Q: What is the target?

A: It is a LicD family-domain-containing protein from Pleosporales fungi, possibly just one domain of it.

Q: The target sequence is: MGESSKYYNAEEYISGKKNQGKNVRNPPGANFLAAANHIRKFFDGKNFNWAAFGGLAIHCLGSRREIADIHIVYDDRDFHRIQTKLEADSRMRLPQGMNALFPSKLLLSTGPKYKDAGCTENMDIEVNIVPPGMLLQTLSAG

The starting design, a 70-residue minibinder, is: NLIMMATAYNMYELIQIMKSGDPEEVEEARRDARLVARYLRENPGAVAEFLRRYPHLEGLFSEFWRLANQ

Predicted structure:
Amino acid sequence: MGESSKYYNAEEYISGKKNQGKNVRNPPGANFLAAANHIRKFFDGKNFNWAAFGGLAIHCLGSRREIADIHIVYDDRDFHRIQTKLEADSRMRLPQGMNALFPSKLLLSTGPKYKDAGCTENMDIEVNIVPPGMLLQTLSAG
Amino acid sequence: NLIMMATAYNMYELIQIMKSGDPEEVEEARRDARLVARYLRENPGAVAEFLRRYPHLEGLFSEFWRLANQ
């Protein structure tokens, strides 16, 4: 059975990634920046309340360290509107069963196919969208 | 208000690394922590408002300052 090109099986993706294991490399900086710019345009352009955290947030403060993926927190009251807009975004693949209770790992396409500046190869960048309750739960437990 | 929540989460993760990471990870985390600390110093109103809303997180900020200044 063919999978929907918009939705992917997260368990199969995670398993396939573990099989690649030690050979997985950080994405090229140009692809990461293209993804980060697209995320900013998506959320700001559609007036969603959001913030980056993790490596992207520290990168914006001036860190030079390499970054593999993007983490953002969003207003979970907007979940259904965000999901609808993500479904319409040609760069995005979404995990099957995504919901507002748990983080969702999006796959964001970047590269020369999209004429992304400085990119020499097409690849997906992982974007984790996280509801604020998950962050507060972690902060309060610790 | 999500910006301060995101910042607090980054502080939490940096604390974990600075406490138990290998030396190279700790050094990198300390550099990142100094960038975050500068942001906090430049935005004291946002910090105060966040802690007014979530007073139970005051300990997180105190521990972060202690580790970031080592």

Where do they meet?

A: The target's site spans strand residues Trp50 to Ala52, Val73 and Tyr74, the neighboring loop residues Phe53 and Gly54, a helix-and-loop stretch from Ala57 to Arg65, and a largely hydrophobic helical patch from Pro132 to Ser140. Every structure, gain, loss and tie here is computed, not measured. Each variant is compared with the incumbent, the best design so far.

Q: What does changing binder leucine 35 to phenylalanine do? In helix 2, it lies against target Leu61, Gly62 and Ser63.

A: The variant ranks lower. The ring keeps those partners, but binder Asp32 loses its hydrogen bond to Ser63 and binder Asn10 leaves target Ile58, suggesting that the bulk displaces its neighbors.

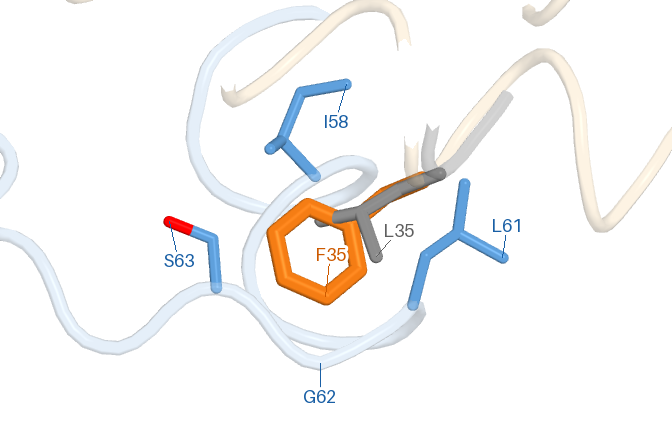
Leucine 35 to phenylalanine near target Leu61, Gly62 and Ser63, with the old side chain gray, the new orange and the target blue. In every panel, a dashed line is a polar contact in that particular model; a bond that most other predictions lack is treated as absent in the text.

Q: And binder leucine 2 to glutamine? This helix 1 residue touches target Asn49, Trp50, Val73 and Tyr74.

A: A weaker binder is expected. Glutamine reaches the same residues, though binder Met5 loses target Pro132. A polar amide probably suits this largely nonpolar surface less well.

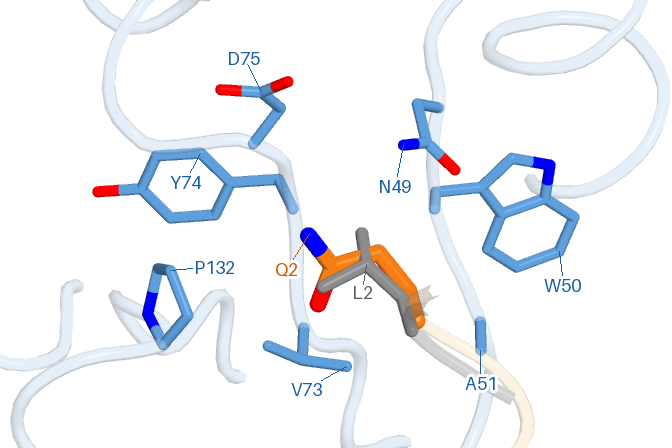
Leucine 2 to glutamine near target Trp50, Val73 and Tyr74.

Q: Binder asparagine 10, in helix 1, touches target Phe53 and Ile58 and hydrogen-bonds to the Gly54 backbone. What about asparagine 10 to isoleucine?

A: It ranks lower. Isoleucine meets target Ala57 and Ile58 but cannot form that hydrogen bond, a likely cost. Binder Tyr9 gains target Leu139, while binder Tyr39 loses target Leu61.

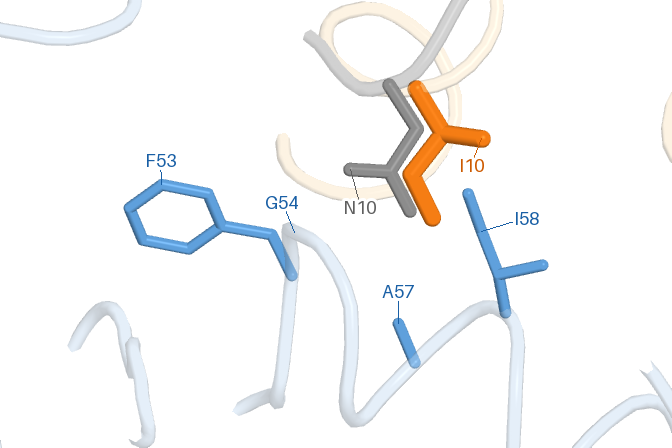
Asparagine 10 to isoleucine near target Gly54, Ala57 and Ile58.

Q: How does binder leucine 35 to glutamine fare, against target Leu61 to Ser63?

A: It is expected to bind more weakly. Glutamine hydrogen-bonds to the Leu61 and Gly62 backbone but leaves Ser63. The new bonds may not repay the cost of shedding water and losing leucine's nonpolar fit.

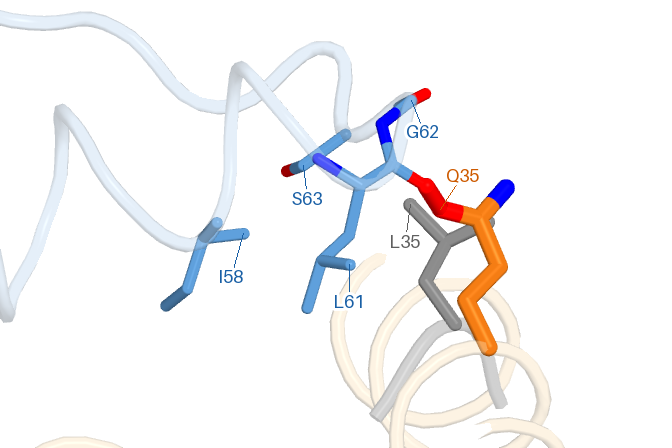
Leucine 35 to glutamine near target Leu61 and Gly62.

Q: What of binder tyrosine 39 to glycine, where the helix 2 ring rests on target Leu61?

A: This ranks below the incumbent. Glycine makes no lasting contact, so Leu61 presumably loses cover, and the helix may also be less stable.

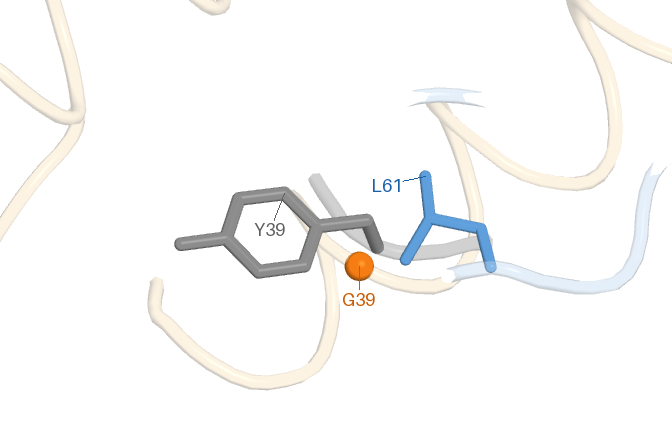
Tyrosine 39 to glycine near target Leu61.

Q: Binder alanine 6, in helix 1, sits against target Phe53. What follows from alanine 6 to histidine?

A: A far weaker binder is expected. No reliable bound arrangement emerges, so the new contacts are unknown. The ring may simply be too large for the space.

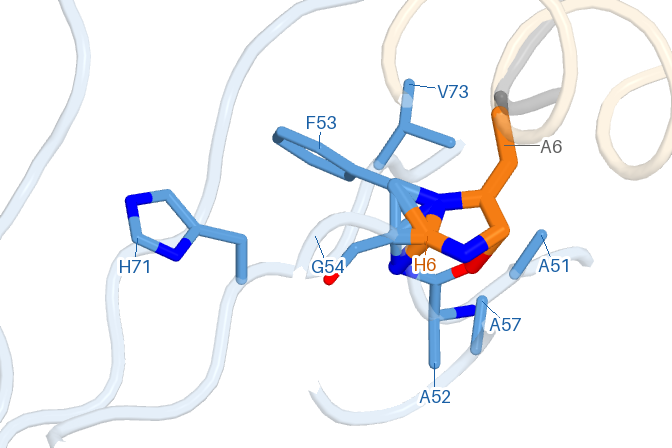
Alanine 6 to histidine near target Ala51, Phe53 and Val73.

Q: And binder leucine 2 to valine, at target Asn49, Trp50, Val73 and Tyr74?

A: Valine ranks lower. It keeps only Asn49 and Trp50, while binder Met5 and Tyr39 lose target Pro132 and Leu61, respectively. Taken with glutamine, this suggests the position needs both reach and hydrophobicity.

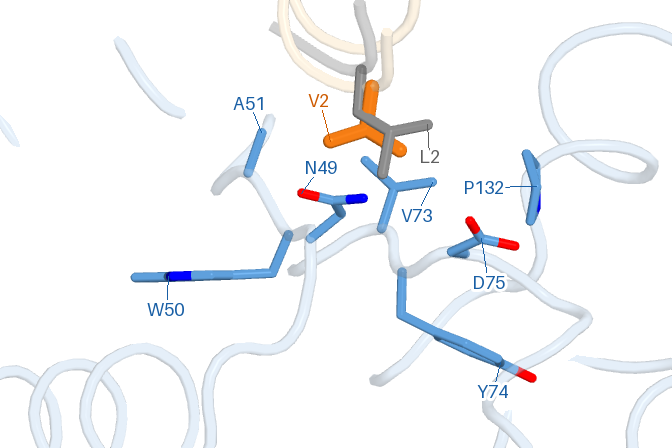
Leucine 2 to valine near target Trp50, Val73 and Tyr74.

Q: What about binder asparagine 10 to arginine, at target Phe53, Gly54 and Ile58?

A: The variant is expected to be a weaker binder. Arginine gives up those contacts and approaches target Arg64, which probably repels it. Binder Tyr9 gains target Leu139, but binder Asp32 loses target Ile58, Ser63 and Arg65.

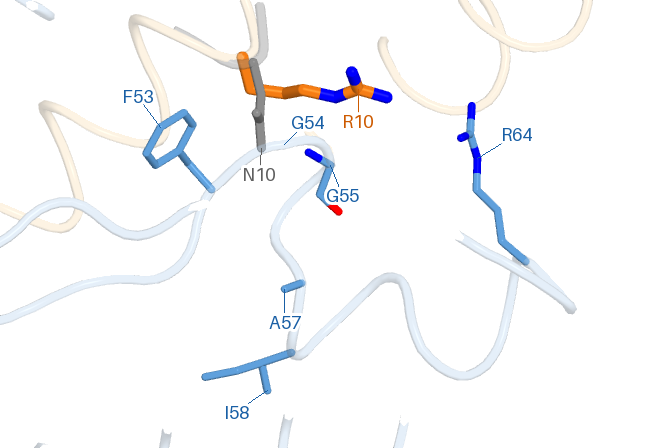
Asparagine 10 to arginine near target Gly54, Ile58 and Arg64.

Q: Binder methionine 5, in helix 1, contacts target Pro132, Leu135 and Leu136. How does methionine 5 to leucine compare?

A: It ranks higher and becomes the incumbent. The partners are unchanged and binder Ala8 loses target Leu139, so contacts alone do not explain the gain. Compact, less flexible leucine may settle more easily into this hydrophobic patch.

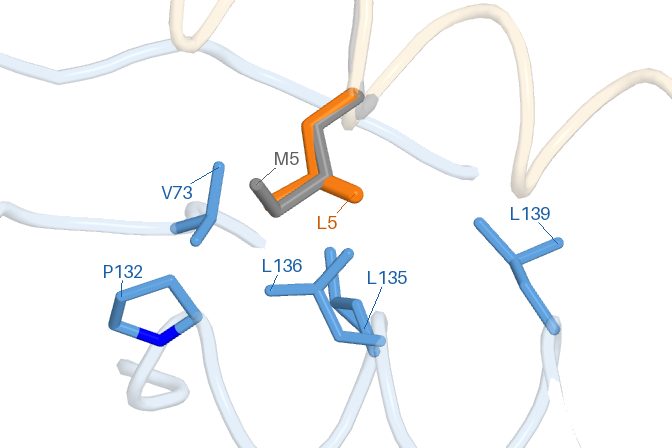
Methionine 5 to leucine near target Pro132, Leu135 and Leu136.

Q: And binder glutamate 58 to serine, in helix 4, with no persistent target contact?

A: The ranking is about the same, so the incumbent stays. Serine makes no lasting contact either, which probably explains the tie.

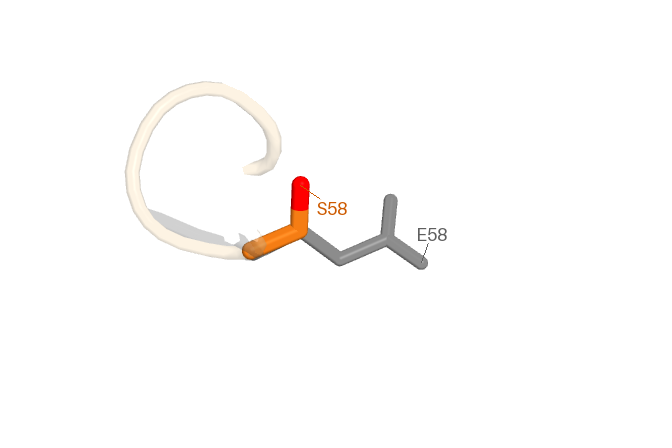
Glutamate 58 to serine, with no target residue close enough to draw.

Q: What does binder asparagine 10 to threonine do, given asparagine's contacts with target Phe53, Gly54 and Ile58?

A: A stronger binder is expected, and the substitution joins Leu5 in the incumbent. Threonine loses Phe53 but keeps Ile58 and the Gly54 backbone hydrogen bond, which isoleucine and arginine both lack. Binder Leu14 gains Ile58, and binder Tyr9 gains target Leu139. The smaller side chain may allow closer packing while preserving the bond.

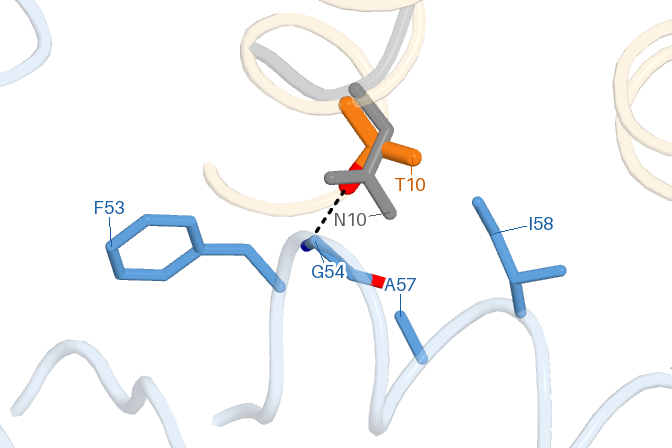
Asparagine 10 to threonine near target Gly54 and Ile58.

Q: How about binder leucine 35 to methionine, along target Leu61 to Ser63?

A: Methionine ranks lower. It keeps Gly62 and Ser63 but loses Leu61. With phenylalanine and glutamine also falling short, leucine's branched, nonpolar shape seems to matter.

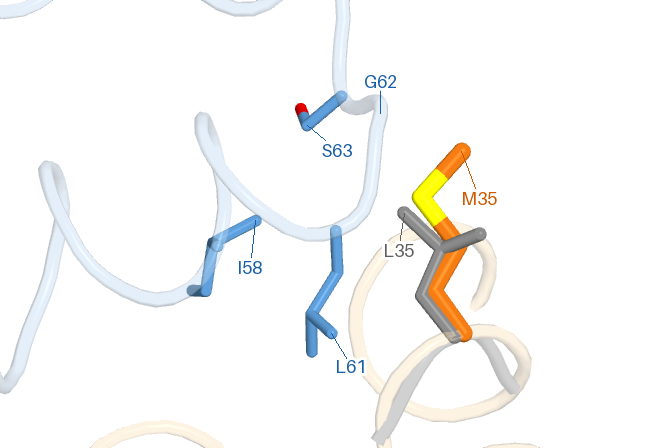
Leucine 35 to methionine near target Leu61, Gly62 and Ser63.

Q: Binder tyrosine 9, in helix 1, touches target Phe53, Leu135, Thr138 and Leu139. What about tyrosine 9 to lysine?

A: It ranks about level, and tyrosine stays. Lysine retains all but Leu139, perhaps because its hydrocarbon stem substitutes for the ring.

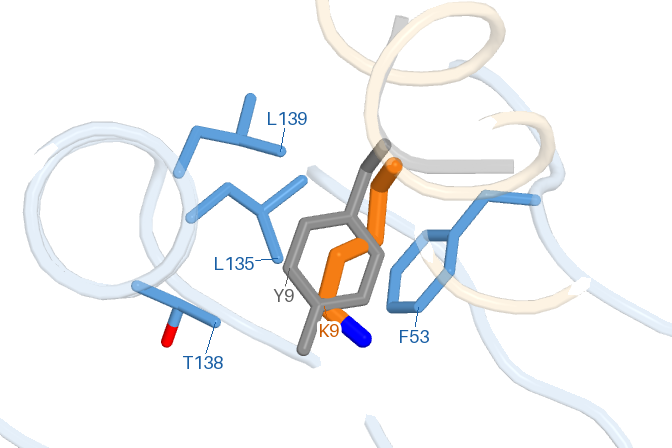
Tyrosine 9 to lysine near target Phe53, Leu135, Thr138 and Leu139.

Q: And binder isoleucine 3 to methionine, where helix 1 only grazes target Ala51?

A: Little change in binding is expected, and the substitution is not kept. Methionine also just brushes Ala51, although binder Leu2 gains target Pro132. The position seems peripheral.

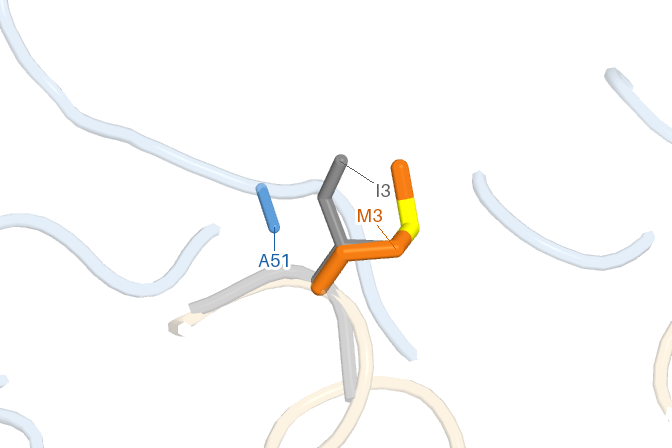
Isoleucine 3 to methionine near target Ala51.

Q: Binder leucine 57, in helix 4, leans on target Leu139. What comes of leucine 57 to tyrosine?

A: The variant ranks lower. Tyrosine keeps Leu139 and hydrogen-bonds to target Ser140, but binder His56 loses its own bond and contact there, and binder Tyr9 loses Leu139. The ring apparently gains its bond at its neighbors' expense.

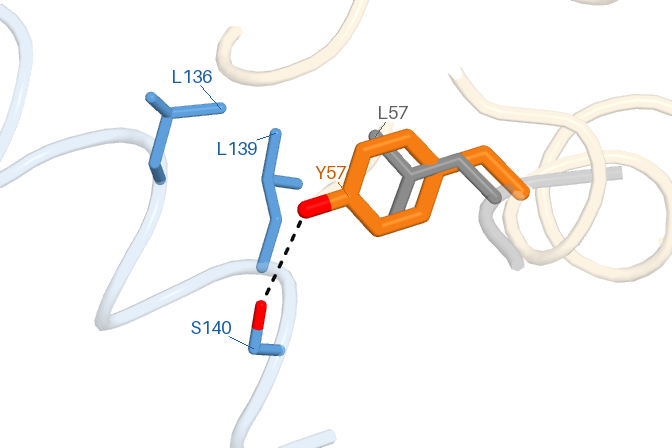
Leucine 57 to tyrosine near target Leu139 and Ser140.

Q: What about binder leucine 5 to tyrosine, against target Pro132, Leu135 and Leu136?

A: It is expected to be a much weaker binder. Only Leu136 remains, and binder Leu14, Asp32 and Leu35 lose contacts with target Ile58, Ser63 and Gly62, respectively. The ring probably overfills a space that accepts methionine or leucine, shifting the binder.

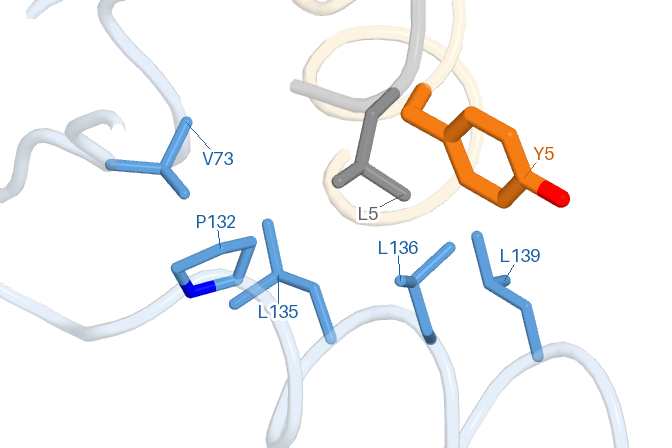
Leucine 5 to tyrosine near target Pro132, Leu135 and Leu136.

Q: Binder aspartate 32, in helix 2, touches target Ile58, hydrogen-bonds to Ser63 and forms a salt bridge with Arg65. How does aspartate 32 to asparagine do?

A: Asparagine ranks lower. It keeps only Ile58, which binder Leu14 now loses. Since the two side chains are similar in size, the negative charge probably matters.

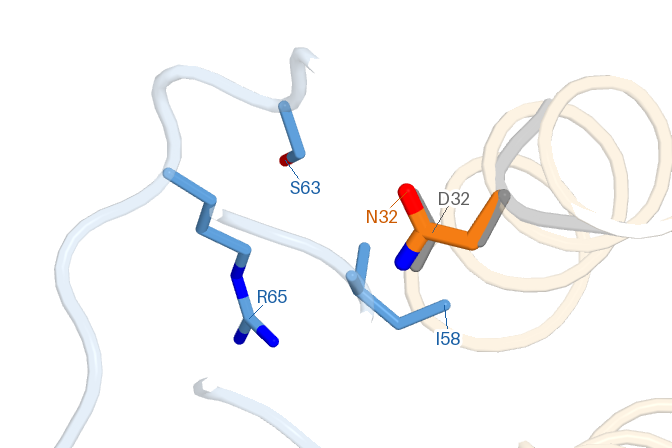
Aspartate 32 to asparagine near target Ile58, Ser63 and Arg65.

Q: Which design is best overall?

A: The one carrying methionine 5 to leucine and asparagine 10 to threonine. It ranks far higher than the start, with a confidently predicted interface.

Its sequence is: NLIMLATAYTMYELIQIMKSGDPEEVEEARRDARLVARYLRENPGAVAEFLRRYPHLEGLFSEFWRLANQ

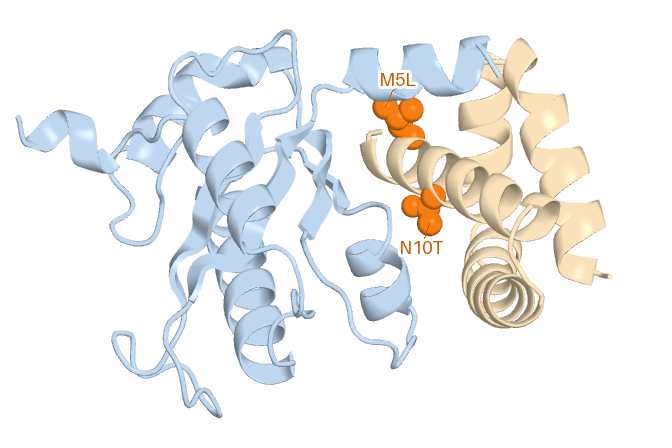
The final complex, with the target pale blue, the binder pale orange and the substituted side chains, Leu5 and Thr10, as orange spheres.

Q: What does this target want from a binder?

A: On binder helix 1, the predictions favor leucine at 2 for target Trp50, Val73 and Tyr74, leucine at 5 for target Pro132, Leu135 and Leu136, and a small residue at 6 against target Phe53. At 10, they favor threonine, small and able to hydrogen-bond to the target's Gly54 backbone.

On helix 2, they favor a negative charge at 32 for target Ser63 and Arg65, with leucine at 35 and tyrosine at 39 covering target Leu61. On helix 4, leucine at 57 meets target Leu139 while leaving binder His56 bonded to target Ser140. Binder positions 3, 9 and 58 tolerate the substitutions tried.

The predictions disfavor rings at binder positions 5, 6, 35 and 57, shortening 2 or 39, a positive charge at 10 near target Arg64, and new hydrogen bonds gained by sacrificing hydrophobic fit or existing contacts.